# Tuning a minibinder against a Nocardia methyltransferase

Our target was an RRP8 family class I SAM-dependent methyltransferase from Nocardia.

Target sequence: MTEDPSEWHRYHDLYSQARQSWEVVPAYEFADWLNQRRRSCVVADLGCGQMLLADRVTADHTILAFDHVAIDERVTVCDIAEVPLDDASVDIAVLCLALMGRNHLDYLREAHRILPVDGFLWLCEPTSSIGDDEQRLGEVLAEYGFELHRARPAGQFMFVRAIKSDRVPGDTTTPIKLRTG

Starting binder: MSRLEKLTAKEVQELMWKFAEESNEMLDKMKEIGDKNSKEYKRYKRLWQKYYFRFKVAIAVLEEMMAKQ

Predicted structure:
């Protein structure tokens, strides 16, 4: 069961008084990229929130939306470390502001499972949370079977694109965390 | 005047991080318990979902603020 609906209104009302905003909308950056693709993709939006990604995409893509709680009725409620998708069944896995939990490495493993080799991981987090050191980011992602292709700062966020490599991340037990804190 | 007080985006971001931390505390308790079928685990899971929901609401508000021009 999700949160009490009366609590949603209360917190939404409090937050709606805020006057300042982020410089970019992370989900929109991913959607805008998708809108310029020529090929239809199957996209898993892991930690989708209010589904801004799906709402913004206008090109012919399939957006499969998952979160631990449902703000929107279209959300498939599940543990995003264990989504109801087959191995290698999506083209792109998106972790947009989804890695603030202490179990965020489980989410990287699940994204790896549902992607084929050469499938894309798209990730966005505050730069204050994951840093701006591309070499470190690449090393952490490599431990989870991803090859870093691009890390781009925009506003207060770091946007990361990586590809599932054909290397198996099986024997490493190194507890390298993506978050710097 | 307190009824007219407004949260800034910075204040909403601070709440976002606070709720993330509170949700992480519940995850820690769930991990300590381990048995997903126990009443104790399920109680902390409900608390985790509550703090996670608040965290997601804070993100949604920040997104709405940025989407307005």
């Amino acid at each position: 069961m999700t949160e009490d609906p009366s609590e949603w209104h209360r917190y939404h009302d409090l937050y709606s008084q805020a006057r300042q905003s982020w410089e970019v909308v992370p989900a929109y950056e991913f959607a805008d990229w998708l809108n310029q693709r020529r090929r239809s993709c199957v996209v898993a939006d892991l930690g989708c929130g209010q589904m801004l990604l799906a709402d913004r995409v206008t090109a012919d893509h399939t957006i499969l939306a998952f979160d631990h709680v449902a703000i929107d009725e279209r959300v498939t409620v599940c543990d995003i470390a264990e989504v109801p998708l087959d191995d290698a069944s999506v083209d792109i896995a998106v972790l947009c502001l989804a890695l603030m939990g202490r179990n965020h490495l489980d989410y990287l493993r699940e994204a790896h499972r549902i992607l084929p080799v050469d499938g894309f991981l798209w990730l966005c987090e505050p730069t204050s949370s994951i840093g701006d050191d591309e070499q470190r980011l690449g090393e952490v992602l490599a431990e989870y079977g991803f090859e870093l292709h691009r890390a781009r700062p925009a506003g207060q966020f770091m946007f990361v694109r990586a590809i599932k490599s054909d290397r198996v991340p099986g024997d490493t037990t190194t507890p390298i965390k993506l978050r710097t804190g | 005047m307190s009824r007219l007080e407004k949260l800034t985006a910075k204040e909403v971001q601070e709440l976002m991080w606070k709720f993330a931390e509170e949700s992480n505390e519940m995850l820690d308790k769930m991990k300590e318990i381990g048995d997903k079928n126990s009443k104790e685990y399920k109680r902390y899971k409900r608390l985790w979902q509550k703090y996670y929901f608040r965290f997601k609401v804070a993100i949604a508000v920040l997104e709405e603020m940025m989407a307005k021009q």

Every structure and binding effect here came from computation, and none from measurement.

## 1. Ala67→Ile

We began near the end of the binder's second helix, where Ala67 rested against target Tyr28. Ala67→Ile was predicted to favor binding strongly, and this mutant became the incumbent, our best design so far.

Isoleucine kept Tyr28 and also reached target Leu52. The binder shifted, and its Met66 let go of target Val24 and Val25. The larger hydrophobic side chain probably covered nonpolar surface that alanine was too short to reach.

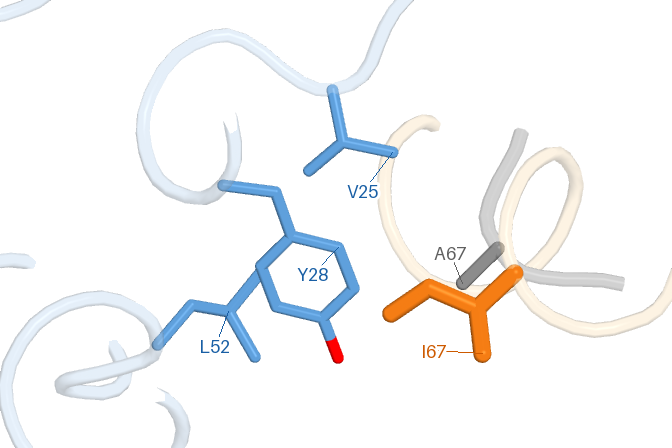
Ala67→Ile beside target Val25, Tyr28 and Leu52, with the old side chain gray, the new one orange and target residues blue. Only one of the repeated predictions is pictured each time, with dashes for its possible hydrogen bonds; a bond that most other predictions lack is treated as absent in the text.

## 2. Lys10→Ala/Gln13→Ser

In the binder's first helix, Lys10 had no lasting partner, while Gln13 hydrogen-bonded to target Gln156 and the backbone of target Arg19 and Gln20. Relative to the incumbent, the pair strengthened the predicted association, and both mutations were kept.

Neither new residue held a steady contact, though binder Met66 regained target Val25. Gln13's hydrogen bonds were evidently dispensable, but the contacts did not really explain the gain.

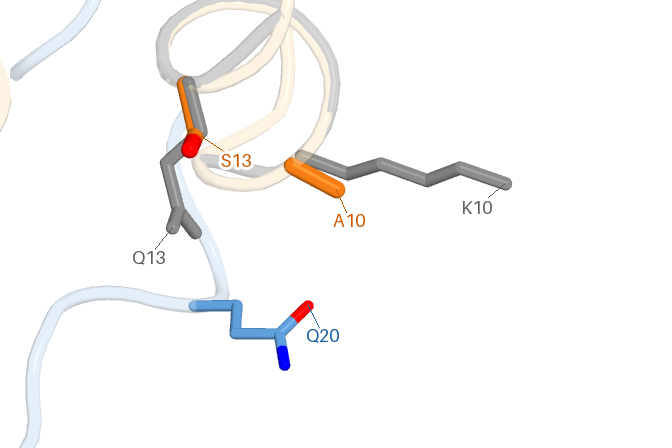
Lys10→Ala/Gln13→Ser near target Gln20, with the old binder laid onto the new pose.

## 3. Phe53→Ala

What about Phe53, lying against target Val69 and Ile71 from the binder's second helix? The computed outcome of Phe53→Ala was no real change in binding, so the incumbent stayed.

Alanine retained Val69 and lost Ile71, while the pose moved and binder Ser13 met target Arg19. The ring apparently contributed little that the interface could not make up.

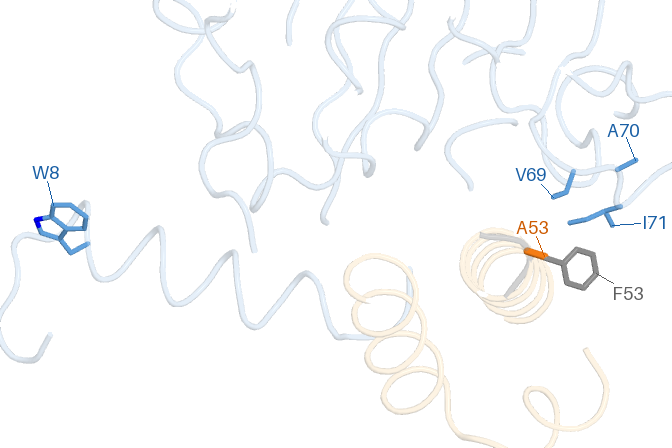
Phe53→Ala with target Trp8, Val69, Ala70 and Ile71.

## 4. Ala9→Tyr

Ala9, in the binder's first helix, only grazed target Ser21. The tyrosine mutant was expected to associate less readily than the incumbent, and was dropped.

Yet tyrosine touched target Gln20, Ser21 and Trp22, and hydrogen-bonded to Trp22's side chain and backbone. The binder also moved, so perhaps accommodating the ring cost more than those contacts returned.

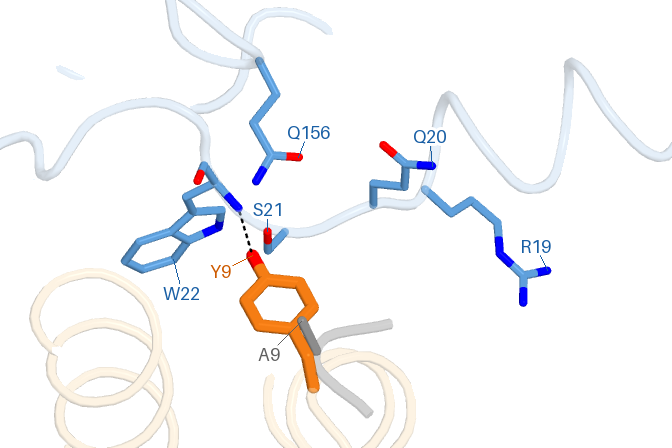
Ala9→Tyr among target Arg19, Gln20, Ser21, Trp22 and Gln156.

## 5. Leu62→Ala

From the second helix, binder Leu62 leaned on target Trp22. Applied to the incumbent, Leu62→Ala disfavored binding in the model and was not retained.

Alanine still touched Trp22, and binder Met16 joined it. But a methyl group covers much less of an indole ring than leucine does, which likely accounted for the loss.

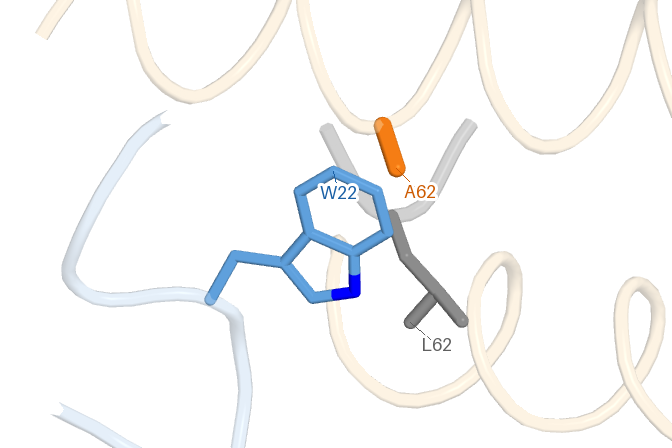
Leu62→Ala next to target Trp22.

## 6. Glu14→Ala/Met16→Phe/Leu27→Gln

These mutations all fell in the binder's first helix. Glu14 had no steady partner, Met16 brushed target Trp22, and Leu27 skimmed target Arg102 and Asn103. Together they left the predicted association essentially unaltered, and the incumbent stood.

In a shifted pose, Ala14 met target Leu14 and Tyr15, and Phe16 met target Trp22, Met100 and Pro126. Gln27 hydrogen-bonded to Asn103 and the Arg102 backbone. So a busier interface brought no net benefit.

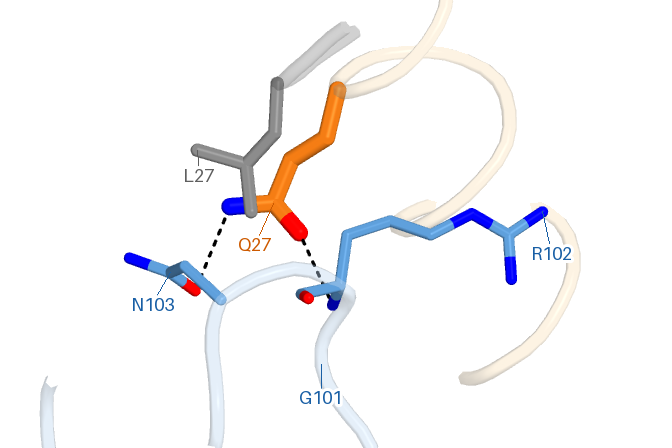
Leu27→Gln beside target Gly101, Arg102 and Asn103.

## 7. Ala20→Leu/Ile59→Asn/Glu64→Asp

Binder Ala20, in the first helix, touched target Met100. In the second, Ile59 touched target Leu97, and Glu64 lay against target Tyr15 while hydrogen-bonding to target Gln50. The modelled outcome was a large loss of binding, and we kept the incumbent.

Leu20 still met Met100 and Asp64 still bonded to Gln50, but Asn59 abandoned Leu97 for a hydrogen bond to Tyr15. As the pose shifted, binder Asn24 and Tyr52 lost hydrogen bonds to the target's Met100 backbone and Asp67, respectively. Making a hydrophobic contact polar was a plausible culprit, though the mutations were not separated.

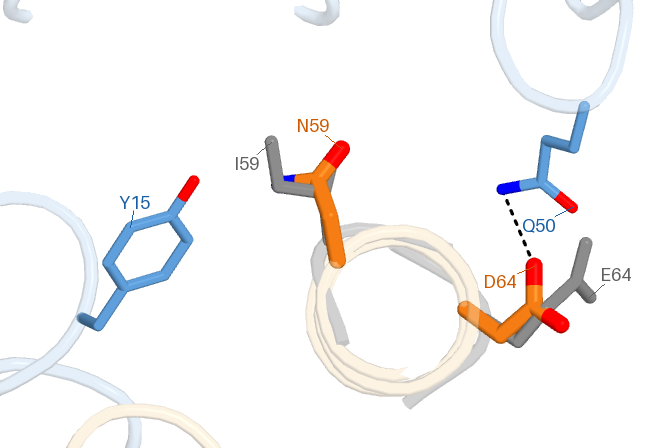
Ile59→Asn/Glu64→Asp near target Tyr15 and Gln50, with the old binder laid onto the new pose.

## 8. Leu4→Phe/Arg54→Glu

Leu4, in the binder's opening loop, made glancing contact with target His9, and Arg54, in its second helix, had no steady partner. This mutant was predicted to associate about as readily as the incumbent, which remained.

The pose moved, but neither replacement engaged the target. That was probably why even a charge reversal mattered so little.

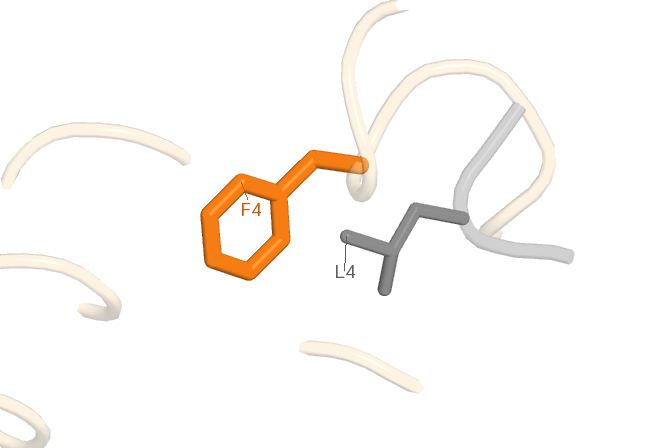
Leu4→Phe, with the old binder laid onto the new pose and no target residue close enough to draw.

## 9. Lys56→Asn/Glu64→Ser

Lys56, midway along the binder's second helix, formed a salt bridge with target Asp67 and a hydrogen bond to the target's Gly47 backbone. Binder Glu64 engaged target Tyr15 and Gln50. Applied to the incumbent, the pair was computed to disfavor binding severely, and was discarded.

No reliable bound structure emerged. Asparagine has neither lysine's reach nor its charge, so losing the salt bridge was a reasonable suspect, although serine may have contributed.

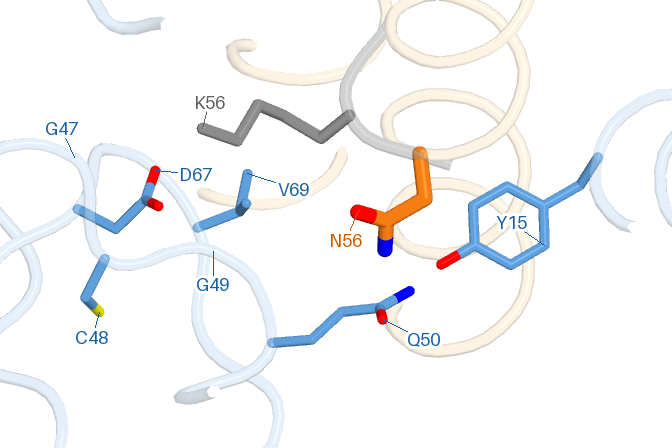
Lys56→Asn with target Tyr15, Gly47, Cys48, Gly49, Gln50, Asp67 and Val69.

## 10. Leu4→Ser/Phe53→Gln

We returned to binder Leu4, just within reach of target His9, and binder Phe53, against target Val69 and Ile71. These polar replacements did not appreciably alter the predicted association, and neither was adopted.

The pose shifted, Ser4 found no stable partner, and Gln53 kept only Val69. As with alanine, the ring at position 53 seemed optional.

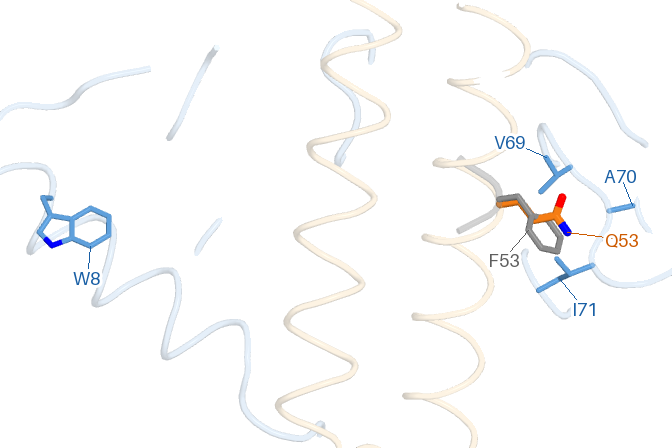
Phe53→Gln with target Trp8, Val69, Ala70 and Ile71.

## 11. Glu14→Ala/Ala20→Asn/Met66→Ala

Binder Glu14 had no regular contact, and binder Ala20 touched target Met100. Met66, late in the second helix, spread across target Trp22, Glu23, Val24 and Val25. The predicted outcome was a gain in binding, making this mutant the incumbent.

Asn20 kept Met100 and added a hydrogen bond to its backbone. Ala66 retained only Trp22, and Ala14 just grazed target Ala18. Elsewhere, binder Glu21 gained a salt bridge with target Arg102, binder Gln69 bonded to the Trp22 backbone, and binder Ala10 met target Arg19. The new polar links may have helped, but no single mutation could claim the credit.

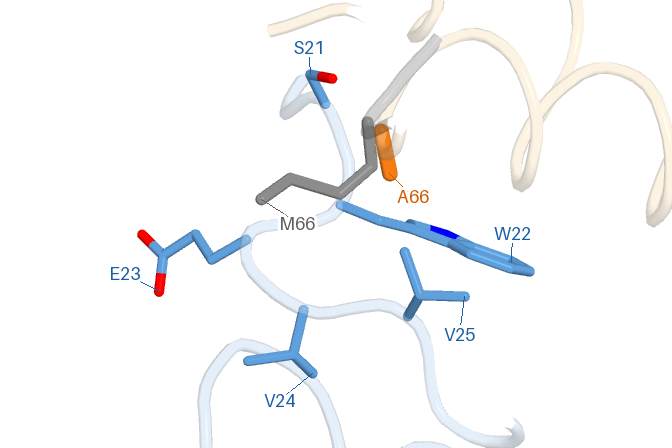
Met66→Ala alongside target Ser21, Trp22, Glu23, Val24 and Val25.

## 12. Asn24→Glu/Lys56→Asn

In the first helix, binder Asn24 nestled against target Gly101 and Arg102, hydrogen-bonding to the latter's backbone. Binder Lys56 still held target Gly47 and Asp67. The mutant was expected to associate far less readily than the incumbent, and was rejected.

Again the complex could not be modelled with confidence. Both mutants that ended this way shared Lys56→Asn, which pointed to the lysine, although it was never changed alone.

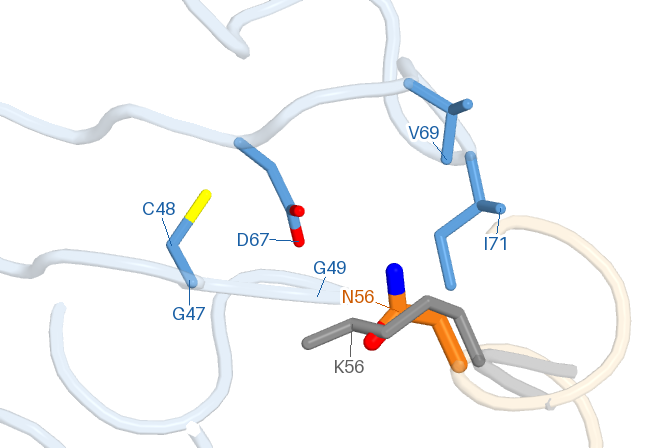
Lys56→Asn, laid onto the earlier design's pose, with target Gly47, Cys48, Gly49, Asp67, Val69 and Ile71.

## 13. Met16→Phe

By now binder Met16 rested on target Met100. Applied alone, Met16→Phe was binding-neutral in the prediction, so methionine stayed.

Phenylalanine touched the same residue, suggesting that either hydrophobic side chain could serve.

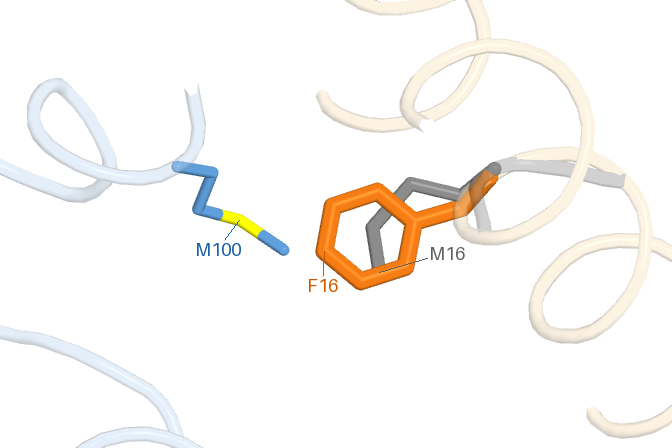
Met16→Phe beside target Met100, with the old binder laid onto the new pose.

## 14. Lys31→Asn

Lys31, toward the end of the binder's first helix, had no persistent target contact. Relative to the incumbent, Lys31→Asn left the computed association about the same and was not carried forward.

Asparagine found no partner either, so this position probably lay outside the working interface.

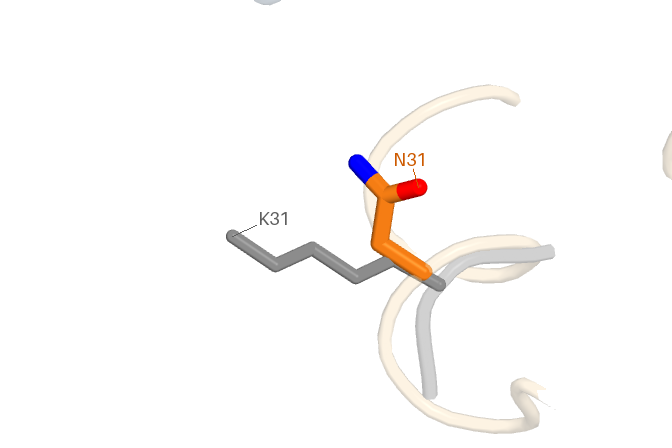
Lys31→Asn, with no target residue close enough to draw.

## 15. Leu27→Tyr

Binder Leu27 now sat against target Asn103. The predicted outcome of Leu27→Tyr was no real change in binding, and leucine remained.

Tyrosine added target Arg102, but binder Glu21 lost its salt bridge to that arginine, and binder Ala10 traded target Arg19 for Gln20. Gains and losses may simply have cancelled.

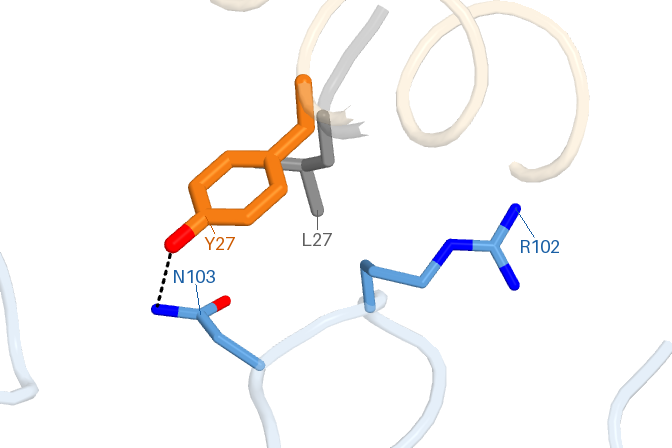
Leu27→Tyr beside target Arg102 and Asn103.

## 16. Leu27→Ile/Glu64→Ile

Here binder Leu27, against target Asn103, changed along with binder Glu64, which hydrogen-bonded to target Gln50. In the model, this mutant associated about as readily as the incumbent, which we retained.

Ile27 kept Asn103, while Ile64 only brushed Gln50. That hydrogen bond therefore looked expendable, hinting that the earlier losses involving position 64 owed more to the accompanying mutations.

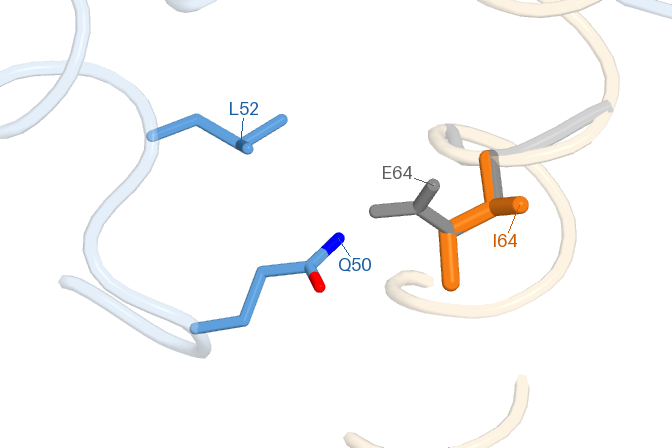
Glu64→Ile near target Gln50 and Leu52.

## 17. Asp28→Asn/Phe53→Leu/Glu63→Gln

Asp28, in the binder's first helix, formed a salt bridge with target Arg102. In its second, Phe53 touched target Val69 and Ile71, while Glu63 touched target Trp22 and Leu52 and hydrogen-bonded to target Gln50. The combination was predicted to disfavor binding and was set aside.

Gln63 preserved its partners and Leu53 kept Val69. Asn28 hydrogen-bonded to Arg102, but that salt bridge vanished, as did binder Glu21's. Binder Ala60 and Gln69 also lost hydrogen bonds to target Gln50 and Ser21, respectively. Since position 53 had been tolerant, removing the acidic charges seemed the likelier cause.

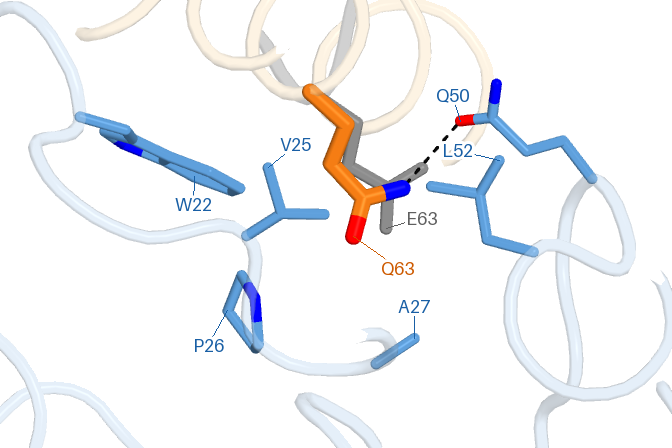
Glu63→Gln among target Trp22, Val25, Pro26, Ala27, Gln50 and Leu52.

## 18. Glu25→Ala/Leu62→Glu/Gln69→Asn

Binder Glu25, in the first helix, grazed target Arg102, and binder Leu62 lay on target Trp22. The binder's terminal Gln69 hydrogen-bonded to target Ser21 and the Trp22 backbone. These mutations greatly weakened the predicted association, so the incumbent held.

Ala25 still grazed Arg102, Glu62 put a charge against Trp22, and the shorter Asn69 lost its hydrogen bonds. The pose shifted, and binder Glu21's salt bridge broke. The result fitted the earlier hint that Trp22 preferred a substantial hydrophobic neighbor, though any of the mutations could have contributed.

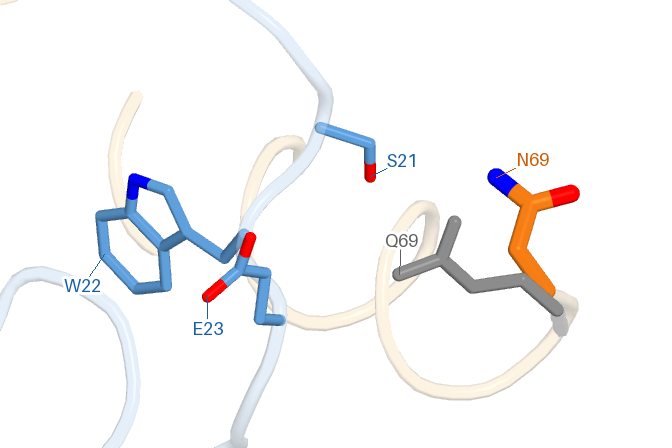
Gln69→Asn near target Ser21, Trp22 and Glu23.

## What this target wanted

The best design was mutant 11, carrying Lys10→Ala/Gln13→Ser/Glu14→Ala/Ala20→Asn/Met66→Ala/Ala67→Ile. It had a confidently modelled interface and was predicted to bind far better than the starting binder.

Final binder: MSRLEKLTAAEVSALMWKFNEESNEMLDKMKEIGDKNSKEYKRYKRLWQKYYFRFKVAIAVLEEMAIKQ

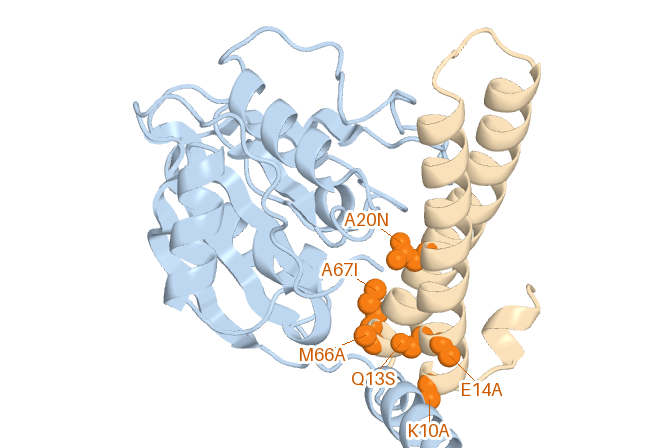
The final complex, with the target pale blue, the binder pale orange and side chains that differ from the start shown as orange spheres.

So what did the predictions favor? The clearest evidence concerned hydrophobic side chains on the binder's second helix: Ile67 against target Val25, Tyr28 and Leu52, and Leu62 against target Trp22. Binder Ile59, against target Trp22 and Leu97, probably belonged with them.

Combined mutations also pointed to matching charges, with binder Lys56 facing target Asp67, and binder Asp28 and Glu21 facing target Arg102. Amides at binder positions 20, 24 and 69 supplied hydrogen bonds to the target's backbone. Binder Trp17, Trp48, Tyr52 and Phe55 added aromatic contacts, but were never tested.

Binder positions 4, 16, 27, 31, 53 and 54 appeared tolerant. The predictions argued against a bulky ring at position 9, a small side chain at 62 and, less directly, polar residues at 59 or 62 and neutral ones at 28 or 56. Extra contacts alone were no guarantee of better predicted binding.